Q: The target is a Sigma-70-like protein from Dinghuibacter: MHAIDLEPCVPGEIAADLDLIKRLQRKDLLAYRELIERYYSFVYMMALTLHRDETVADQYVLELFTHAWNHASGMTARGSLRSYFFKLIYAKYQRYVSMLPTIKEMV

The starting nanobody, numbered sequentially, is: QVQLVESGGGLVQAEGSLRLSCLVSGDVSDNVILGWYRQAPGKQREFVARILFFGFETYADSVRGRFTISKDNSKKTLYLQMGSLQPEDTAVYYCRLVSTEEYWGQGTQVTVSS

Structure prediction before any mutation:
Amino acid sequence: MHAIDLEPCVPGEIAADLDLIKRLQRKDLLAYRELIERYYSFVYMMALTLHRDETVADQYVLELFTHAWNHASGMTARGSLRSYFFKLIYAKYQRYVSMLPTIKEMV
Amino acid sequence: QVQLVESGGGLVQAEGSLRLSCLVSGDVSDNVILGWYRQAPGKQREFVARILFFGFETYADSVRGRFTISKDNSKKTLYLQMGSLQPEDTAVYYCRLVSTEEYWGQGTQVTVSS
């Protein structure tokens, strides 16, 4: 009912994501390795684009994949894993932006 | 609190091999990213190889197939096995650890003669 939104015209990707989510929820270490293999480049390159800093991009990778491992129960069938990581990237980036010392007046 | 000490650099002939080590000391969780960077004279520091927790590895294109990153958690040591070395691999090689913070070693010189 709710697996439809992120590109229902790519059913193989949705099915692969659902299988991976179920295995992660059972703490399957091979699933975790597969997750990293599939989404490492997406997370790293998005973070590198936002920050232009390889160290910060590595910190995104470390934090977001650690979060995914520890909170796999929050990976419901409501979206793809790409959307899941996009939301985590966006949340972390927005928190970073909100902490910049130039909150209101740079100009 | 975290210290990184590289060793194993030196002078080697082209096509030779060399193994770098990086001893990690201090209170370090297993959930870190370890890597190697290098800096040749007059150039910017560049990525060489990275290993994530659970052993996922990535390499710069210039070293893929010639270099192998690995770690031994029991010895708290990161390695870089370098093969088929060329003069352009000449650089200071730096060990790097990323956690909530970033740590660098002092570097070890690798010189490849033709």

A: All structures and binding effects here are predictions and may be mistaken.

Q: In the binder, I33 packs on target D58, V61 and L62, F54 on L29, Y32 and R33, G55 grazes R33, and E102 hydrogen-bonds to T55. Is I33V/F54V/G55L/E102V predicted to bind more strongly?

A: Yes, and it becomes the parent sequence. V33 keeps target D58 and L62, V54 has no steady contact, L55 reaches Y32 and V102 packs on T55. Binder S99 gains a backbone hydrogen bond to Q59. No single substitution can be credited.

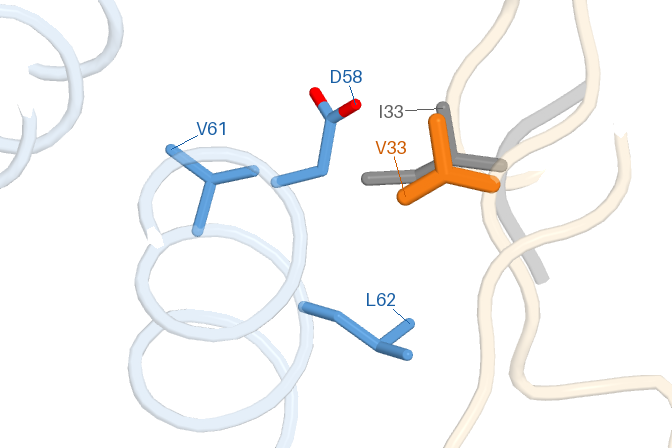
I33V beside target D58, V61 and L62, with the old side chain gray, the new one orange and the target's residues blue. These views use one predicted model apiece and draw its polar contacts as dashes; a bond that most other predictions lack is treated as absent in the text.

Q: Binder V33, L52 and F53 all touch target L62, while F53 and L55 touch Y32. Would V33I/L52P/F53Y/L55I be a predicted gain or loss?

A: A large loss, with no reliable placement on the target. Proline may distort CDR2, though the other substitutions could contribute.

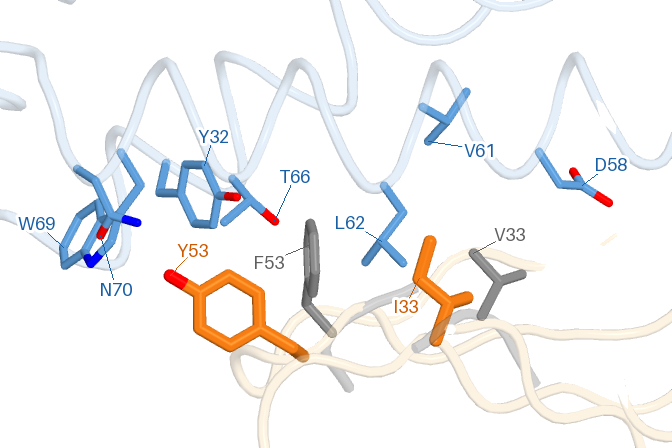
F53Y and V33I near target Y32, D58, V61 and L62.

Q: Binder F53 rests on target Y32, I36 and L62. Could F53L alone tighten the modelled hold?

A: No, it stays similar, and the parent sequence is kept. L53 retains Y32 and L62, so a ring seems dispensable here. Binder E57 gains a salt bridge to target R33, while V33 loses L62.

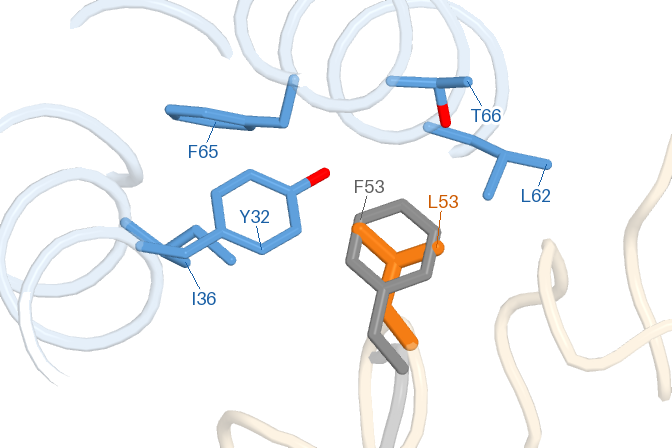
F53L among target Y32, I36, L62, F65 and T66.

Q: Binder N31 touches target L62 and hydrogen-bonds to T66, and F56 lies on I36, E37 and Y40. Is complex formation predicted to be favoured or disfavoured by N31S/F56T?

A: Strongly disfavoured, with no dependable complex. Threonine probably covers too little of the ring's patch, and serine may fall short of T66.

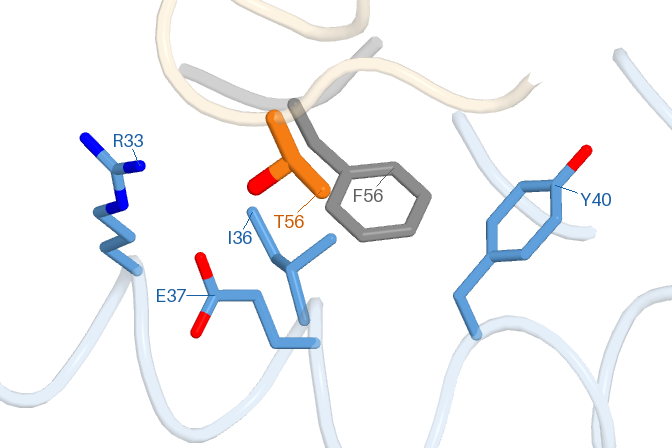
F56T beside target R33, I36, E37 and Y40.

Q: Next is F56L/R96K/V98W/V102I. Besides F56's patch, this involves binder R96, bonded to target T55 and D58, V98 on D58 and Q59, and V102 on T55. Is it a stronger predicted binder?

A: No, far weaker, and its position is uncertain. Lysine keeps the charge but lacks arginine's reach, and tryptophan may crowd the helix, but these effects cannot be separated from the rest.

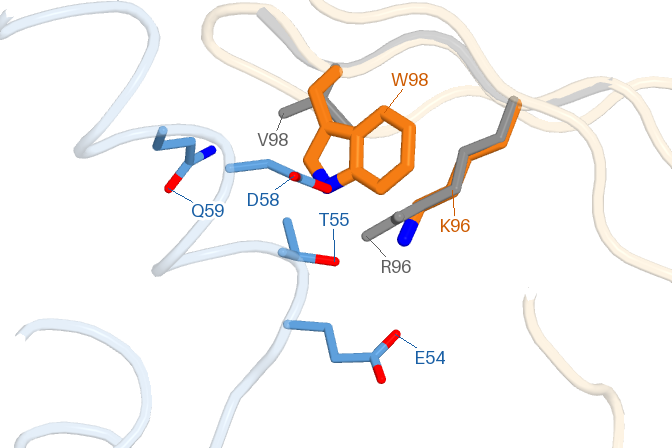
V98W and R96K laid onto the parent sequence's pose, near target E54, T55, D58 and Q59.

Q: Binder V33 sits against target D58 and L62. Would V33F be a computed gain or loss?

A: A loss. F33 touches target Y40, D58 and V61, but binder R50 loses its contacts with Y44, and Y37 its hydrogen bond to E54. The ring apparently displaces its neighbours.

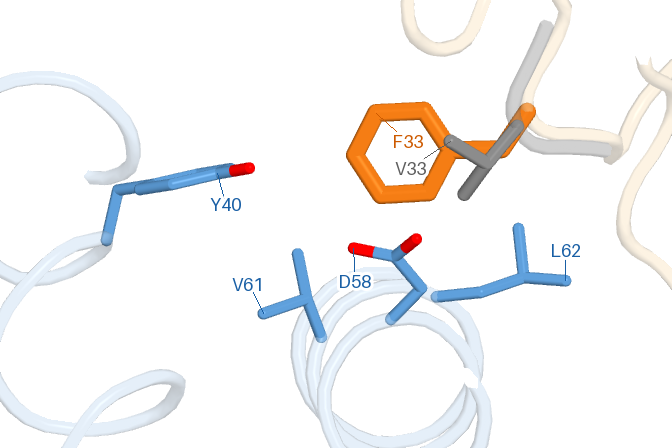
V33F among target Y40, D58, V61 and L62.

Q: Binder F53 touches target Y32, I36 and L62, and T58 touches Y40. Could F53L/T58V give a tighter predicted hold?

A: Yes, and this mutant becomes the parent sequence. L53 packs on target I36, L62 and F65, V58 stays on Y40, and binder L55 leaves Y32. Since F53L alone is neutral, T58V or the pairing is the likely cause. A methyl may suit the tyrosine ring better than a hydroxyl.

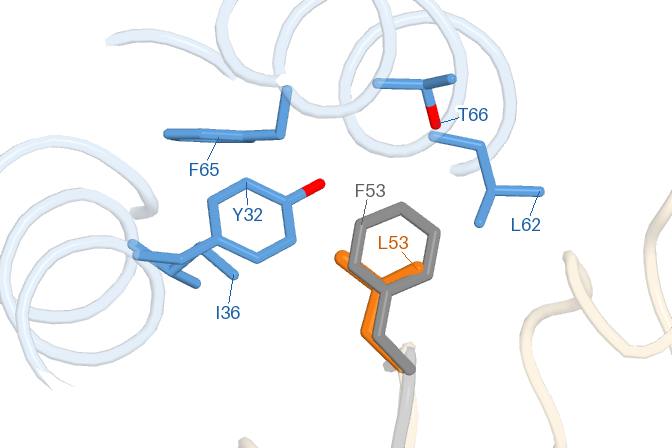
F53L with target Y32, I36, L62, F65 and T66.

Q: Binder F56 covers target I36, E37 and Y40. Do the predictions favour or disfavour the complex with F56W?

A: They disfavour it. W56 touches the same residues, so the contacts offer no explanation. The larger ring may simply fit less well.

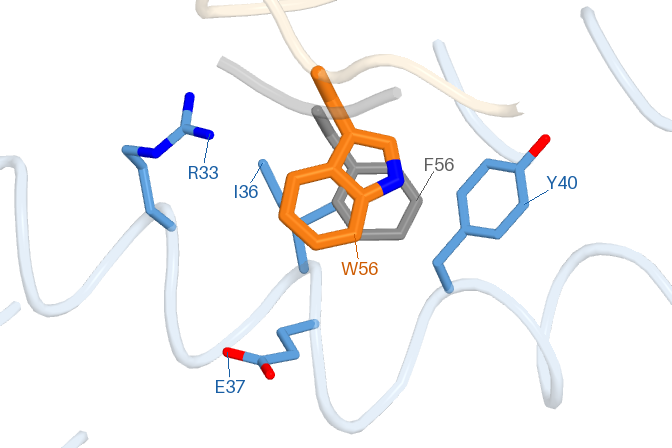
F56W against target R33, I36, E37 and Y40.

Q: Binder R96 hydrogen-bonds to target T55 and forms a salt bridge with D58. Is R96H expected to bind more strongly?

A: No, far more weakly. H96 still bonds to T55, but the salt bridge goes, as do the backbone hydrogen bonds from binder S99 and T100 to target Q59. Short, mostly uncharged histidine probably cannot anchor CDR3.

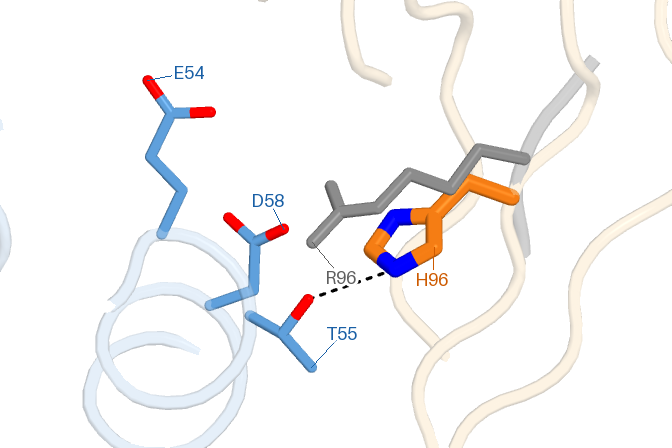
R96H near target E54, T55 and D58.

Q: Binder E101 only grazes target Q59. Would E101N be a predicted gain or loss?

A: Neither, so E101 stays. N101 is just as peripheral, which suggests that this charge matters little.

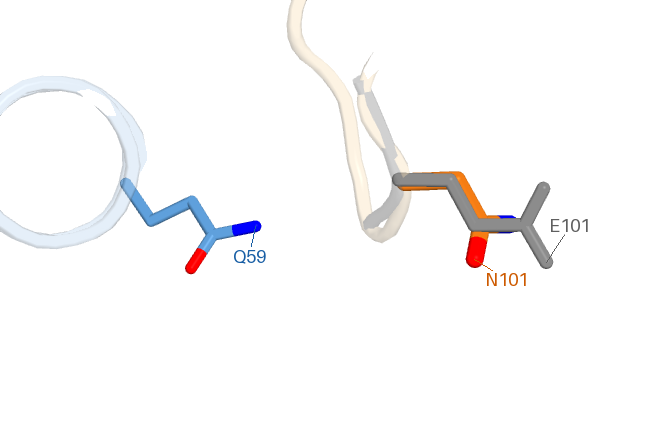
E101N beside target Q59.

Q: Binder L52 packs against target Y40 and V61. Could L52N tighten the modelled hold?

A: No, it is far looser, with no trustworthy binding arrangement. A polar amide probably pays heavily for burial against these hydrophobic side chains.

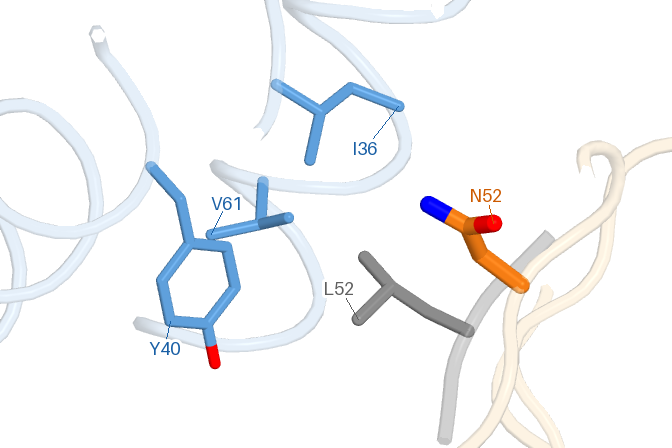
L52N among target I36, Y40 and V61.

Q: Binder L55 now makes just a backbone hydrogen bond to target R33. Is complex formation predicted to be favoured or disfavoured by L55D?

A: Favoured, giving a new parent sequence. D55 hardly touches R33, so direct contacts do not explain it. Aspartate may suit an exposed turn near a positive charge, although no salt bridge appears.

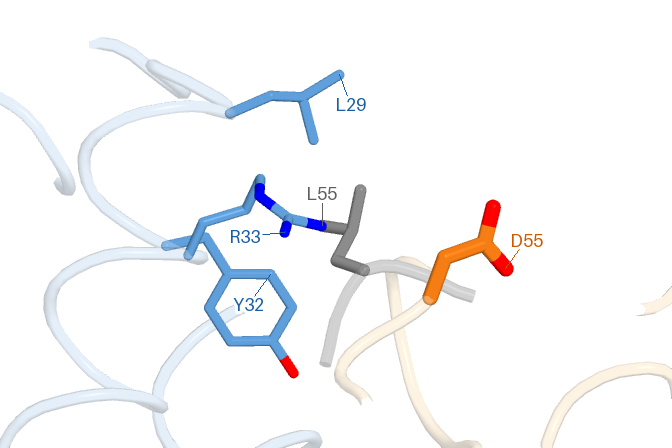
L55D near target L29, Y32 and R33.

Q: Binder R96 bonds to target T55 and D58, and V98 packs on T55, D58 and Q59. Is R96S/V98Q a stronger predicted binder?

A: No, far weaker. S96 makes no lasting contact, Q98 keeps D58 and Q59, and binder S99 loses its bond to Q59. Binder Y37 switches from target E54 to D58. Losing the salt bridge is a likely cause, as with R96H.

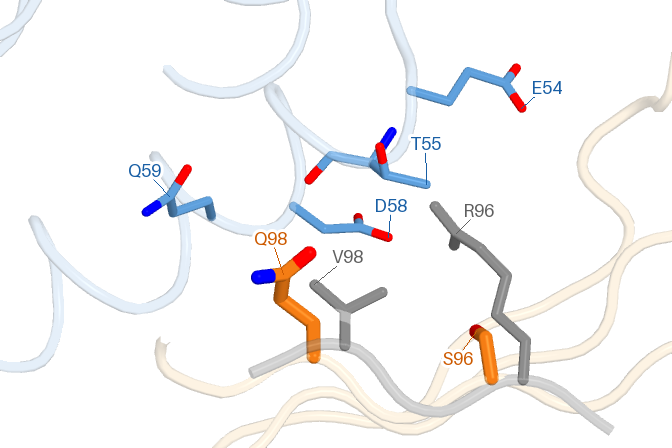
V98Q and R96S near target E54, T55, D58 and Q59.

Q: Binder R50 hydrogen-bonds to target Y40 and Y44 and pairs with D58. V33 touches D58 and L62, while F56 and V58 share Y40. Would V33W/R50N/F56W/V58M be a computed gain or loss?

A: A large loss, leaving no credible complex. Asparagine cannot supply the salt bridge, and extra bulk at 33 and 56 is already unfavourable singly, so several causes are plausible.

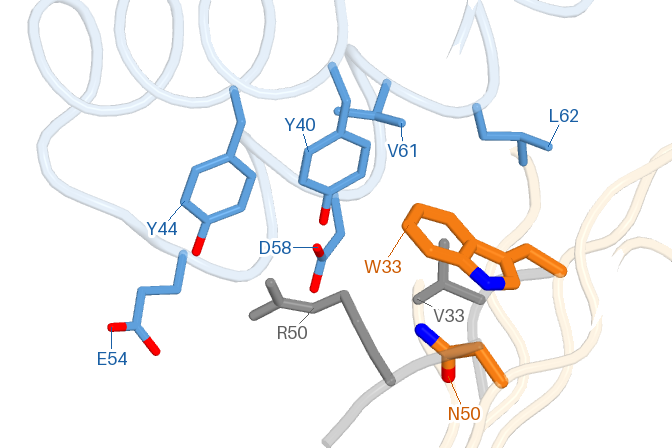
V33W and R50N near target Y40, Y44, D58 and L62.

Q: Binder V33, L52 and L53 cover the target around V61, L62 and F65, and T100's backbone bonds to Q59. Could V33P/L52P/L53Y/T100S tighten the predicted hold?

A: No, it is much looser, and the placement is unreliable. The prolines may bend the backbone, and tyrosine brings a hydroxyl to a hydrophobic patch. Neither is tested alone.

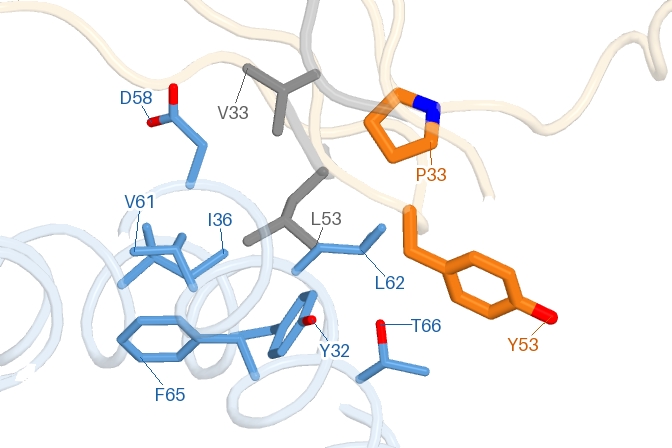
L53Y and V33P near target I36, D58, L62 and F65.

Q: Binder N31 bonds to target T66, and R50 to Y40, Y44 and D58. V54 now touches Y32 and R33, and V98 touches T55, D58 and Q59. Do the predictions favour or disfavour N31S/R50P/V54F/V98I?

A: They strongly disfavour it, and no convincing complex emerges. R50P is the likeliest cause, since proline removes arginine's bonds and fits poorly in a strand. The starting binder accommodates F54.

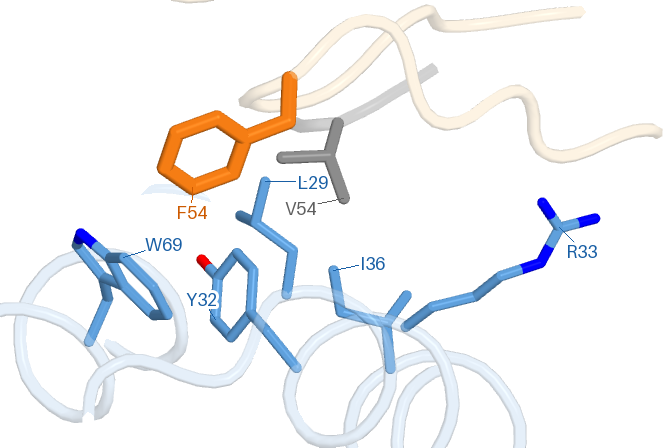
V54F beside target L29, Y32, R33, I36 and W69.

Q: Binder V32 brushes target L62, and V33 packs on D58 and L62. Is V32R/V33I expected to bind more strongly?

A: No, more weakly. R32 remains marginal and I33 adds target V61, but binder L52 loses V61, L53 loses F65 and V98 loses T55. Isoleucine may nudge its neighbours away, though R32 could also disturb the loop.

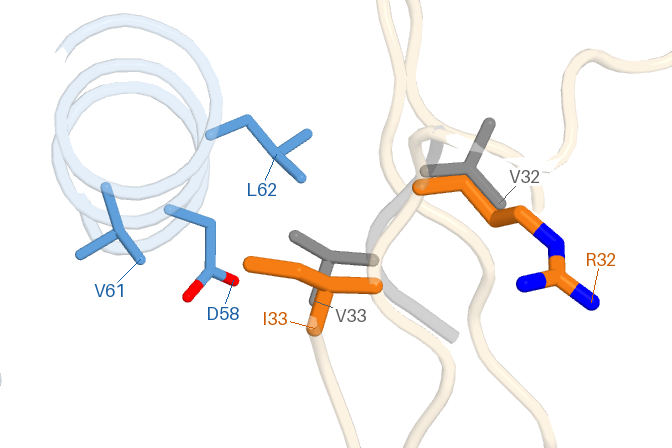
V33I and V32R near target D58, V61 and L62.

Q: Binder V33 touches target D58 and L62, and R96 bonds to T55 and D58. Would V33T/R96Q be a predicted gain or loss?

A: A large loss. T33 scarcely reaches its partners, and Q96 keeps the hydrogen bond to T55 without the salt bridge. Together with R96H, this suggests that bonding to T55 is not enough.

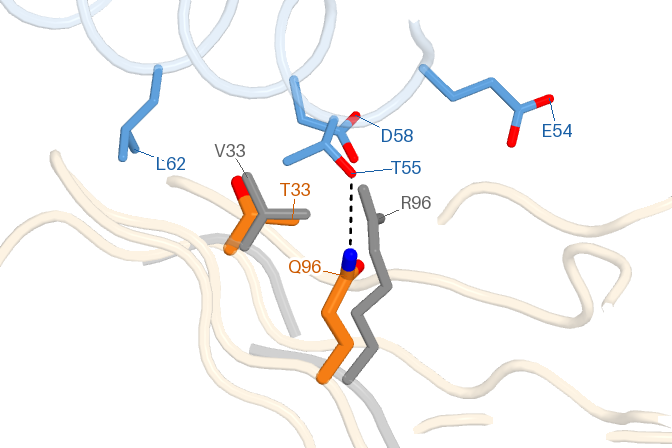
R96Q and V33T near target E54, T55, D58 and L62.

Q: Which design is best overall?

A: The parent sequence carrying I33V/F53L/F54V/G55D/T58V/E102V. It has a confidently modelled interface and is predicted to bind far better than the start: QVQLVESGGGLVQAEGSLRLSCLVSGDVSDNVVLGWYRQAPGKQREFVARILLVDFEVYADSVRGRFTISKDNSKKTLYLQMGSLQPEDTAVYYCRLVSTEVYWGQGTQVTVSS

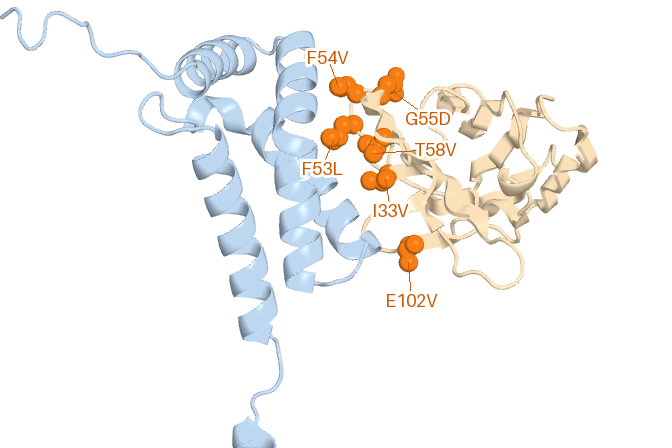
The final complex, with the target pale blue, the binder pale orange and side chains that differ from the start as orange spheres.

Q: What does this target want from a binder?

A: The predictions favour arginines at binder 50 and 96 around target D58, with R50 also bonding to Y40 and Y44, and R96 to T55. The evidence is firmer for R96, since R50 only changes alongside other positions.

They also favour moderately sized hydrophobic side chains against the helices: V33 on target D58 and L62, L52 on Y40 and V61, L53 on I36, L62 and F65, F56 on I36, E37 and Y40, and V58 on Y40. Binder V54, V98 and V102 add packing. Hydrogen bonds run from binder N31 to target T66, from Y37 to E54, and from the CDR3 backbone to Q59. At the edge, aspartate is preferred to leucine at binder 55, and 101 accepts glutamate or asparagine.

The predictions argue against a ring at binder 33, tryptophan at 56, a polar residue at 52 and losing arginine at 96. Prolines at 33, 50 and 52 also look risky, though they appear only in combinations.